An antibody Fv against the archaeal protein CMA63_03650

The target was CMA63_03650, an archaeal protein of the UPF0235 family, and the sequence used may represent only one domain. The site lay across several strands, their adjoining loops and a helix near the C-terminus.

Target sequence: MTCRIAPICRLINGQVVWLNVALASCIQSTLDGAVLIDVEVLPGSKRQGIIGFNQWRGKLTVAVRAEARNGMANQAVVHVMATSLSLSTSKMHVVSGAKSRIKKVRIEGVHSDHLIEKITTLVEG

Starting antibody: VH: QVQLQQSGAELVRPGTSVKVSCKASGYTFTVYSIEWIKQRPGQGLEWIGVIYPRLGETNYNEKFRVKATLTADKSSSTAYMQLSSLTSDDSAVYFCARGSGDYWGQGTLVTVSA VL: DIVMTQAAPSVPVTPGESVSISCRSSKSLLESSGNNQLFWFLQRPGQSPQVLIYRGSNRFSGVPDRFSGSGSGTAFTLRISRVEAEDVGVYYCMQGIESPPTFGSGTRLEIK

Predicted complex (target, then binder):
């Protein structure tokens, strides 16, 4: 059964799939087989983690303890994301926004569908 | 059907506190942030802050950092904003909005009167 | 904070005609990925704001195609073709590139 009247509403296995549509707006596959993900960093946080999603900015929000100064936020973002998703830090790089809270992270060795599934499981738990 | 249902209007005295609720339904509460916006007549819209319900992390507009406290209860899918040390400048309509800005609550009028 | 300027506090329009609403920012809203973190909202009388346009030019689901967003960097335009009576209200732009997000002062669309 398809939800033809509400274009942001998809029924898959009898469930509304709002999260997967929202995450697809911040995740992009590359021609060479990597994935790019748009991230907003919340620096100086008491807890670290992937903490949610902002659809209107098209960003996955990542909280880090590091302050935004000194470029250490880039290493912190990569570490938090790799740890949260059980992926290698050597396969993750900040490729845009090095001095900005808005960053693009390149992830090698994972398909976008699998990345979406990993993130979905994490933020829904 | 995504809905954000806010608590009713409040008439309160200066120097007291008020707590506004925002109950979310129709989506998974932990996935999206909840943002709070103030609207006074003739003053437009001011962003107060955001809460990420999954871990309870917040970020505030510095203008409101002492005035407002944002919390969320995952078990009831409800976000809260507490305003402290109320003055007449706090009289306004307060909105919650899902972080995408795609769904807004109906607004809660707070009136601070001696 | 980024200042968002909507120079026209109101714009009169005859139904069926087109209008443009301008918004300028004190700092570029263009992120390195090529997206502009600029949003348009409509607040109809007695209602909550509703999103019309996100990230510069993308129409939100259910928004008629007579609404279009354009511009980049520091200058943005919302165009409304074939204005209808239901389009009356206040239009706000907002930036989402830096915290705190900030809104323009609003432009009221009025039917002549």
């Amino acid at each position: 059964m398809t939800c033809r009247i509400a274009p942001i509403c998809r029924l898959i296995n009898g469930q509304v799939v709002w999260l997967n549509v929202a995450l697809a707006s911040c995740i992009q596959s590359t021609l060479d087989g990597a994935v790019l993900i748009d991230v907003e960093v919340l620096p100086g946080s008491k807890r670290q983690g992937i903490i949610g999603f902002n659809q209107w900015r098209g960003k996955l929000t990542v909280a880090v303890r590091a302050e935004a100064r000194n470029g250490m936020a880039n290493q912190a973002v990569v570490h938090v994301m790799a740890t949260s998703l059980s992926l290698s830090t050597s396969k993750m790089h900040v490729v845009s926004g090095a001095k900005s809270r808005i960053k693009k992270v390149r992830i090698e060795g994972v398909h976008s569908d699998h990345l979406i599934e990993k993130i979905t499981t994490l933020v829904e738990g | 059907q995504v809905q954000l249902q806010q608590s009713g209007a409040e008439l309160v005295r200066p120097g007291t506190s008020v707590k506004v609720s925002c109950k979310a339904s129709g989506y998974t509460f932990t996935v999206y942030s909840i943002e709070w916006i103030k609207q006074r007549p003739g003053q437009g819209l001011e962003w107060i802050g955001v809460i990420y319900p999954r871990l309870g992390e917040t970020n505030y507009n510095e203008k409101f950092r002492v005035k407002a406290t944002l919390t969320a209860d995952k078990s009831s899918s409800t976000a809260y904003m507490q305003l402290s040390s109320l003055t007449s400048d706090d009289s306004a309509v307060y909105f919650c909005a899902r972080g995408s800005g795609d769904y807004w609550g109906q607004g809660t009028l707070v009136t601070v009167s001696a | 904070d980024i200042v968002m300027t909507q120079a026209a506090p109101s714009v009169p329009v005859t139904p069926g005609e087109s209008v443009s609403i301008s918004c300028r920012s004190s700092k570029s809203l263009l992120e390195s990925s090529g997206n502009n973190q600029l949003f348009w909202f409509l607040q109809r009388p007695g209602q909550s704001p509703q999103v019309l346009i996100y990230r510069g030019s993308n129409r939100f689901s259910g928004v008629p195609d007579r609404f279009s967003g354009s511009g980049s960097g520091t200058a943005f335009t919302l165009r409304i073709s074939r204005v209808e009576a239901e389009d009356v209200g206040v239009y706000y732009c907002m930036q989402g590139i830096e915290s705190p997000p900030t809104f323009g002062s609003g432009t009221r669309l009025e039917i002549k």

All structures and outcomes described here are computed predictions, unverified by measurement. Residues are numbered sequentially along each chain.

At the start, the heavy chain lay against target Ile51, Phe53 and Leu122 to Glu124. The light chain reached target Arg57, Lys59 and Ser96, and both chains touched target Trp56.

The first trial changed light-chain Glu31, a CDR-L1 residue forming a salt bridge with target Lys59, to Asp. The binder's predicted affinity rose, and the variant became the running best. Asp kept the bridge and also rested against target Ile102. Light-chain Ser32 gained hydrogen bonds to target Ser96 and Ile102, and light-chain Ser33 bonded to target Asp38. The shorter acid probably let the loop settle closer.

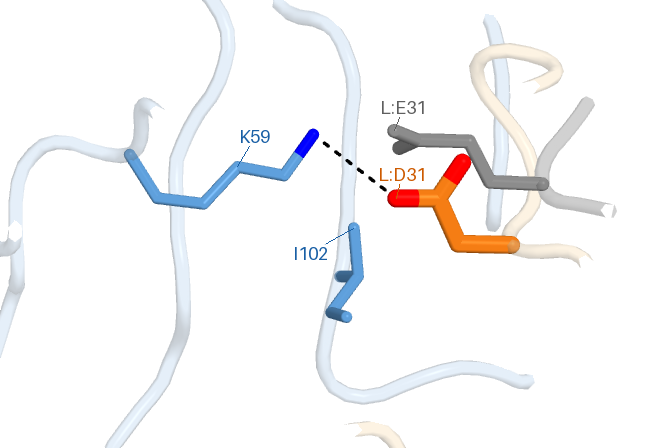
Light-chain Glu31 to Asp near target Lys59 and Ile102, with the old side chain gray, the new one orange and target residues blue. The close-ups each come from a single predicted structure, whose polar contacts are dashed; only those that persist from model to model count as bonds in the text.

The second trial changed that same light-chain Ser33, the partner of target Asp38, to Thr. The variant appeared in the model to outbind the running best and replaced it. Thr lay against target Asp38 and Lys104 and hydrogen-bonded to Lys59. Its extra methyl group may have improved the fit while preserving a hydroxyl suited to these charged surroundings.

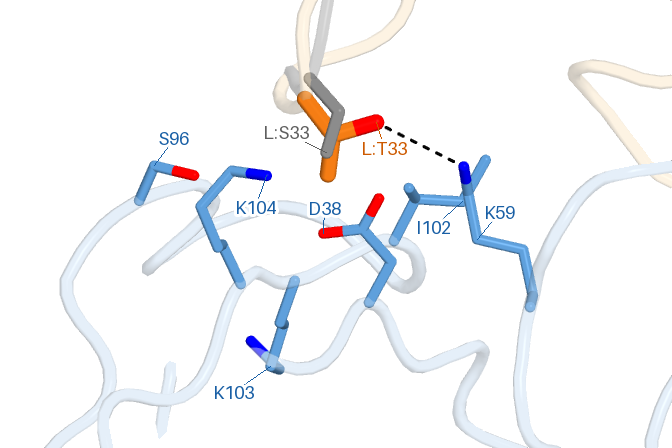
Light-chain Ser33 to Thr near target Asp38, Lys59 and Lys104.

The third trial combined heavy-chain Arg54 to Leu, heavy-chain Ser100 to Ile and light-chain Gly34 to Asn. Arg54, in CDR-H2, had hydrogen-bonded to the backbone of target Ile50 and Leu122 and leaned on Leu122 and Val123. Ser100, in CDR-H3, had touched target Gln55, while Gly34, in CDR-L1, had no lasting contact. Predicted engagement strengthened, and all three changes were carried forward.

Leu54 settled against target Ile51, Ile100 only grazed target Arg57, and Asn34 found no steady partner. Heavy-chain Glu57 gained contact with target Ser45 and a hydrogen bond to the Lys46 backbone, while heavy-chain Tyr32 left target Phe53 and light-chain Phe39 left target Arg57. Leu plausibly suited its nonpolar neighbor, but no single change could be credited.

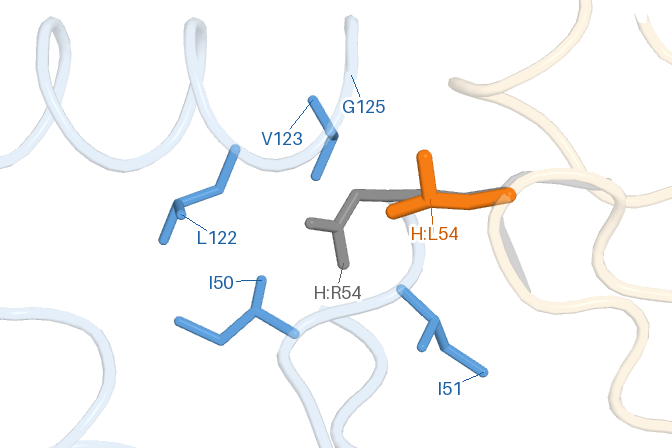
Heavy-chain Arg54 to Leu near target Ile50, Ile51, Leu122 and Val123.

The fourth trial changed heavy-chain Tyr27, which rested on target Gln15 from CDR-H1, to His. Computed affinity fell, and Tyr stayed. His made no steady contact, and heavy-chain Glu57 lost touch with target Ser45. The smaller ring probably lacked the reach of Tyr.

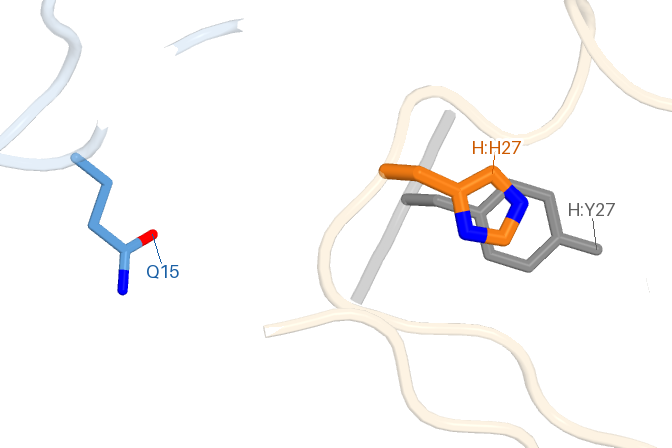
Heavy-chain Tyr27 to His near target Gln15.

The fifth trial changed heavy-chain Leu54, lying against target Ile51, to Met. The variant was predicted to underperform the running best and was set aside. Met still touched Ile51, and light-chain Phe39 regained target Arg57, but heavy-chain Glu57 lost its packing against target Arg47. A longer, more flexible side chain may have seated CDR-H2 less well.

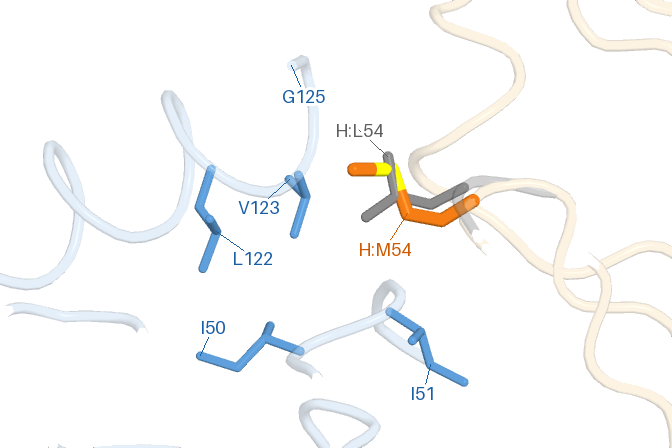
Heavy-chain Leu54 to Met near target Ile51, Leu122 and Val123.

The sixth trial changed heavy-chain Gly99, a CDR-H3 residue that just brushed target Asn54, to Thr. Modelled engagement remained about steady, and Gly was retained. Thr pressed against Asn54, and heavy-chain Tyr32 returned to target Phe53. There seemed to be room for a small side chain, but the added contact brought no clear benefit.

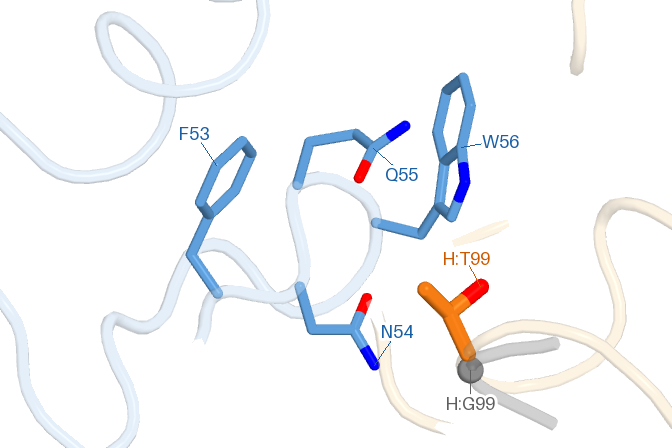
Heavy-chain Gly99 to Thr near target Phe53, Asn54, Gln55 and Trp56.

The seventh trial changed heavy-chain Tyr52 to Leu. This CDR-H2 ring had spanned target Leu42, Ile51 and Thr61. Predicted affinity fell sharply, and the change was rejected. The variant could not be placed on the target with confidence, so its contacts were unknown. The loss suggested that this largely nonpolar patch needed a broad ring, and that hydrophobicity alone was insufficient.

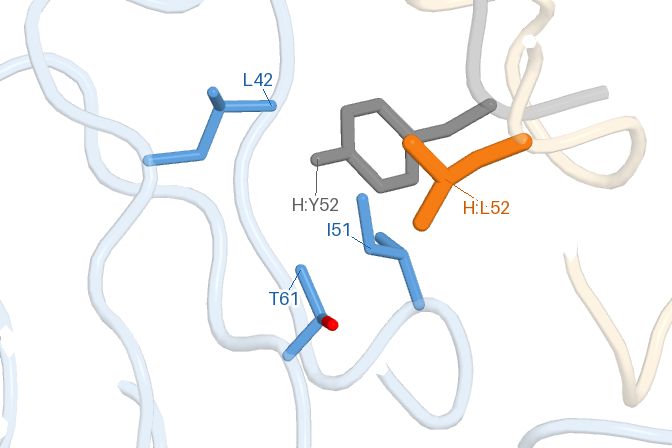
Heavy-chain Tyr52 to Leu near target Leu42, Ile51 and Thr61.

The eighth trial changed heavy-chain Val31, in CDR-H1, to Ile. Val had touched target Leu19, Val123 and Glu124 and shared a backbone hydrogen bond with Phe53. In the model the variant roughly matched the running best, which kept Val. Ile preserved all these contacts except Leu19, and light-chain Phe39 picked up target Arg57. Either branched residue apparently served, as might be expected where the hydrogen bond comes from the backbone.

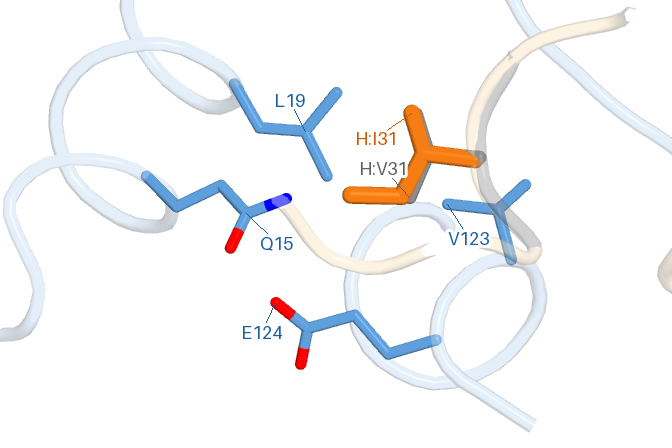
Heavy-chain Val31 to Ile near target Leu19, Val123 and Glu124.

The ninth trial changed light-chain Ser32 to Leu. Ser had hydrogen-bonded to target Ser96 through its backbone and to the backbone of target Ile102 through its hydroxyl. Predicted engagement weakened greatly, and Ser stayed. Leu lost both bonds and merely lay against target Gly97. It had no hydroxyl to offer, and its bulk probably displaced the backbone too.

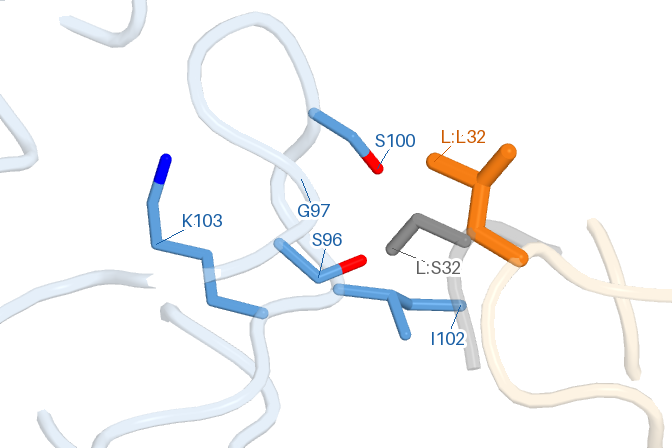
Light-chain Ser32 to Leu near target Ser96, Gly97 and Ile102.

The tenth trial changed heavy-chain Leu54, the neighbor of target Ile51, to Tyr. Computed affinity dropped steeply, and Leu was kept. Tyr still met Ile51, but heavy-chain Glu57 lost both its bond to the target Lys46 backbone and its packing on Arg47. Taken with Met, this suggested that longer or bulkier replacements for Leu disturbed the loop's hold farther along.

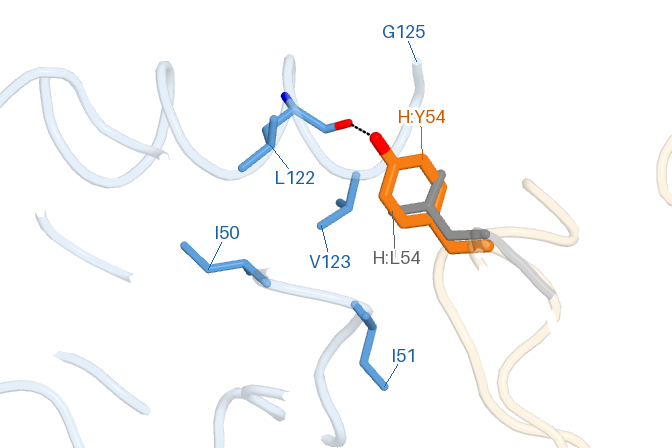
Heavy-chain Leu54 to Tyr near target Ile51, Leu122 and Val123.

The eleventh trial changed light-chain Phe60, which lay against target Trp56 from CDR-L2, to Ala. The variant was predicted to outbind the running best and took its place. Ala hardly reached Trp56, and heavy-chain Asp102 lost its hydrogen bond to that residue. However, heavy-chain Val31 and Tyr32 gained packing on target Phe53, and light-chain Phe39 on target Arg57. Removing the ring may have let the rest of the interface close more snugly.

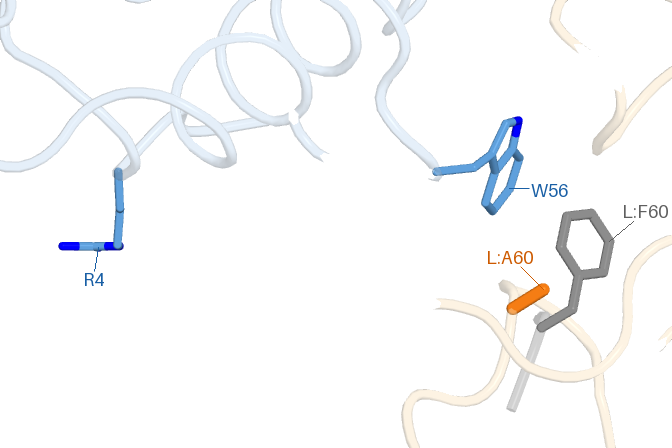
Light-chain Phe60 to Ala near target Arg4 and Trp56.

The twelfth trial changed heavy-chain Ser33, a CDR-H1 residue with no steady target contact, to Gly. Predicted engagement strengthened, and the change was carried forward. Gly had no partner either, while heavy-chain Gly99 lost a backbone hydrogen bond to target Asn54 and light-chain Arg55 lost packing on target Trp56. The contacts did not explain the gain.

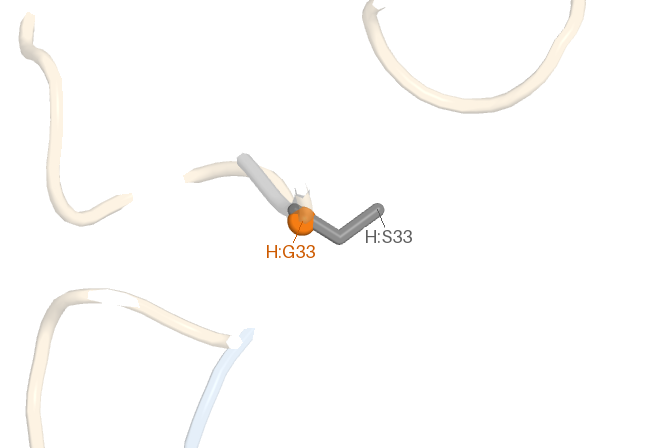
Heavy-chain Ser33 to Gly, with no target residue close enough to be drawn.

The thirteenth trial changed light-chain Gln37, in CDR-L1, to Glu. Gln had rested on target Arg57 and hydrogen-bonded to its backbone. Modelled affinity fell, and Gln stayed. Glu kept the packing and formed a salt bridge with target Lys59, but lost the backbone bond. A carboxylate cannot donate a hydrogen bond as an amide can, and Lys59, already paired with light-chain Asp31, probably gained little from another acid.

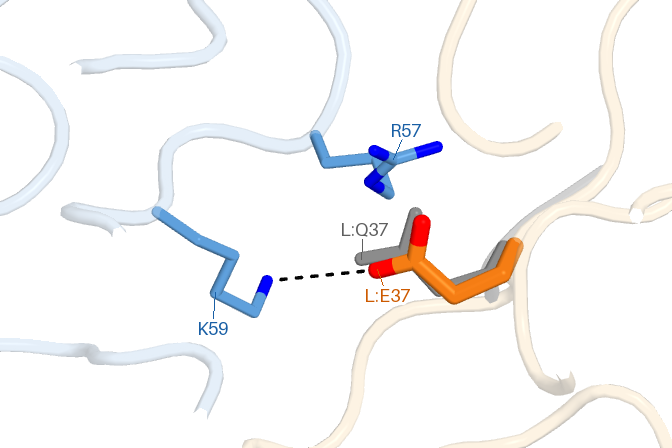
Light-chain Gln37 to Glu near target Arg57 and Lys59.

The fourteenth trial changed light-chain Thr33, which touched target Asp38 and Lys104 and bonded to Lys59, to His. The variant was predicted to fall far short of the running best and was dropped. His kept the packing but bonded to Asp38 instead of Lys59, while heavy-chain Gly99 and Asp102 regained bonds to target Asn54 and Trp56, respectively. Ser had also bonded to Asp38 and trailed Thr, so Lys59 may have been the more useful partner, and the ring may have crowded the site.

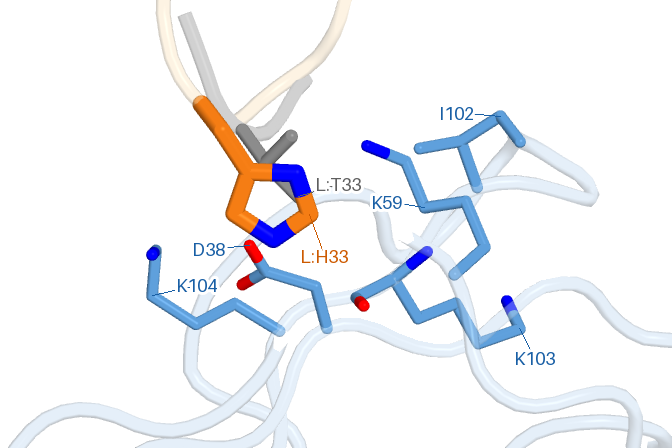
Light-chain Thr33 to His near target Asp38, Lys59 and Lys104.

The best design overall came from the twelfth trial. It carried heavy-chain Gly33, Leu54 and Ile100 with light-chain Asp31, Thr33, Asn34 and Ala60. It was predicted to bind far better than the starting antibody, with a confidently modelled interface.

Final antibody: VH: QVQLQQSGAELVRPGTSVKVSCKASGYTFTVYGIEWIKQRPGQGLEWIGVIYPLLGETNYNEKFRVKATLTADKSSSTAYMQLSSLTSDDSAVYFCARGIGDYWGQGTLVTVSA VL: DIVMTQAAPSVPVTPGESVSISCRSSKSLLDSTNNNQLFWFLQRPGQSPQVLIYRGSNRASGVPDRFSGSGSGTAFTLRISRVEAEDVGVYYCMQGIESPPTFGSGTRLEIK

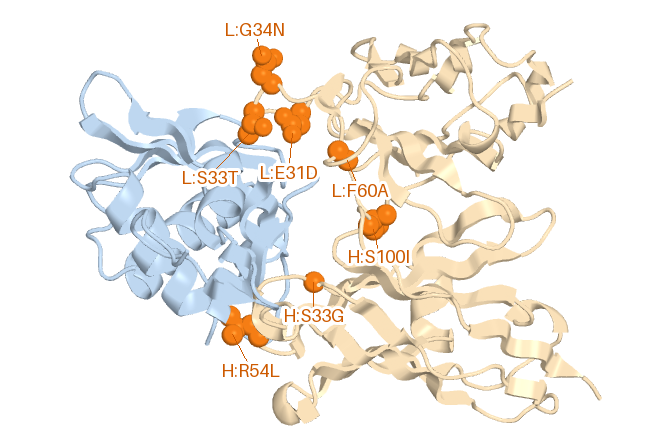
The final complex, with the target pale blue, the binder pale orange and side chains that differ from the start as orange spheres.

On the heavy chain, the predictions favored Tyr52 spread over target Leu42, Ile51 and Thr61, with a compact Leu54 beside it and Glu57 holding target Ser45 to Arg47. They also favored Tyr at heavy-chain 27, Gly at 33 and either Val or Ile at 31. On the light chain, they favored small polar residues facing target Lys59, Ser96 and Ile102: a short acid at 31, Ser at 32 and Thr at 33. A neutral amide at light-chain 37 suited the target Arg57 backbone. Target Trp56 remained held by light-chain Phe39, Val51 and Tyr54 and heavy-chain Asp102, with Ala preferred to another ring at light-chain 60. The changes to avoid, by these predictions, were Leu in place of the ring at heavy-chain 52, bulk at heavy-chain 54 or light-chain 32 and 33, and trading the backbone hydrogen bond of light-chain 37 for a salt bridge.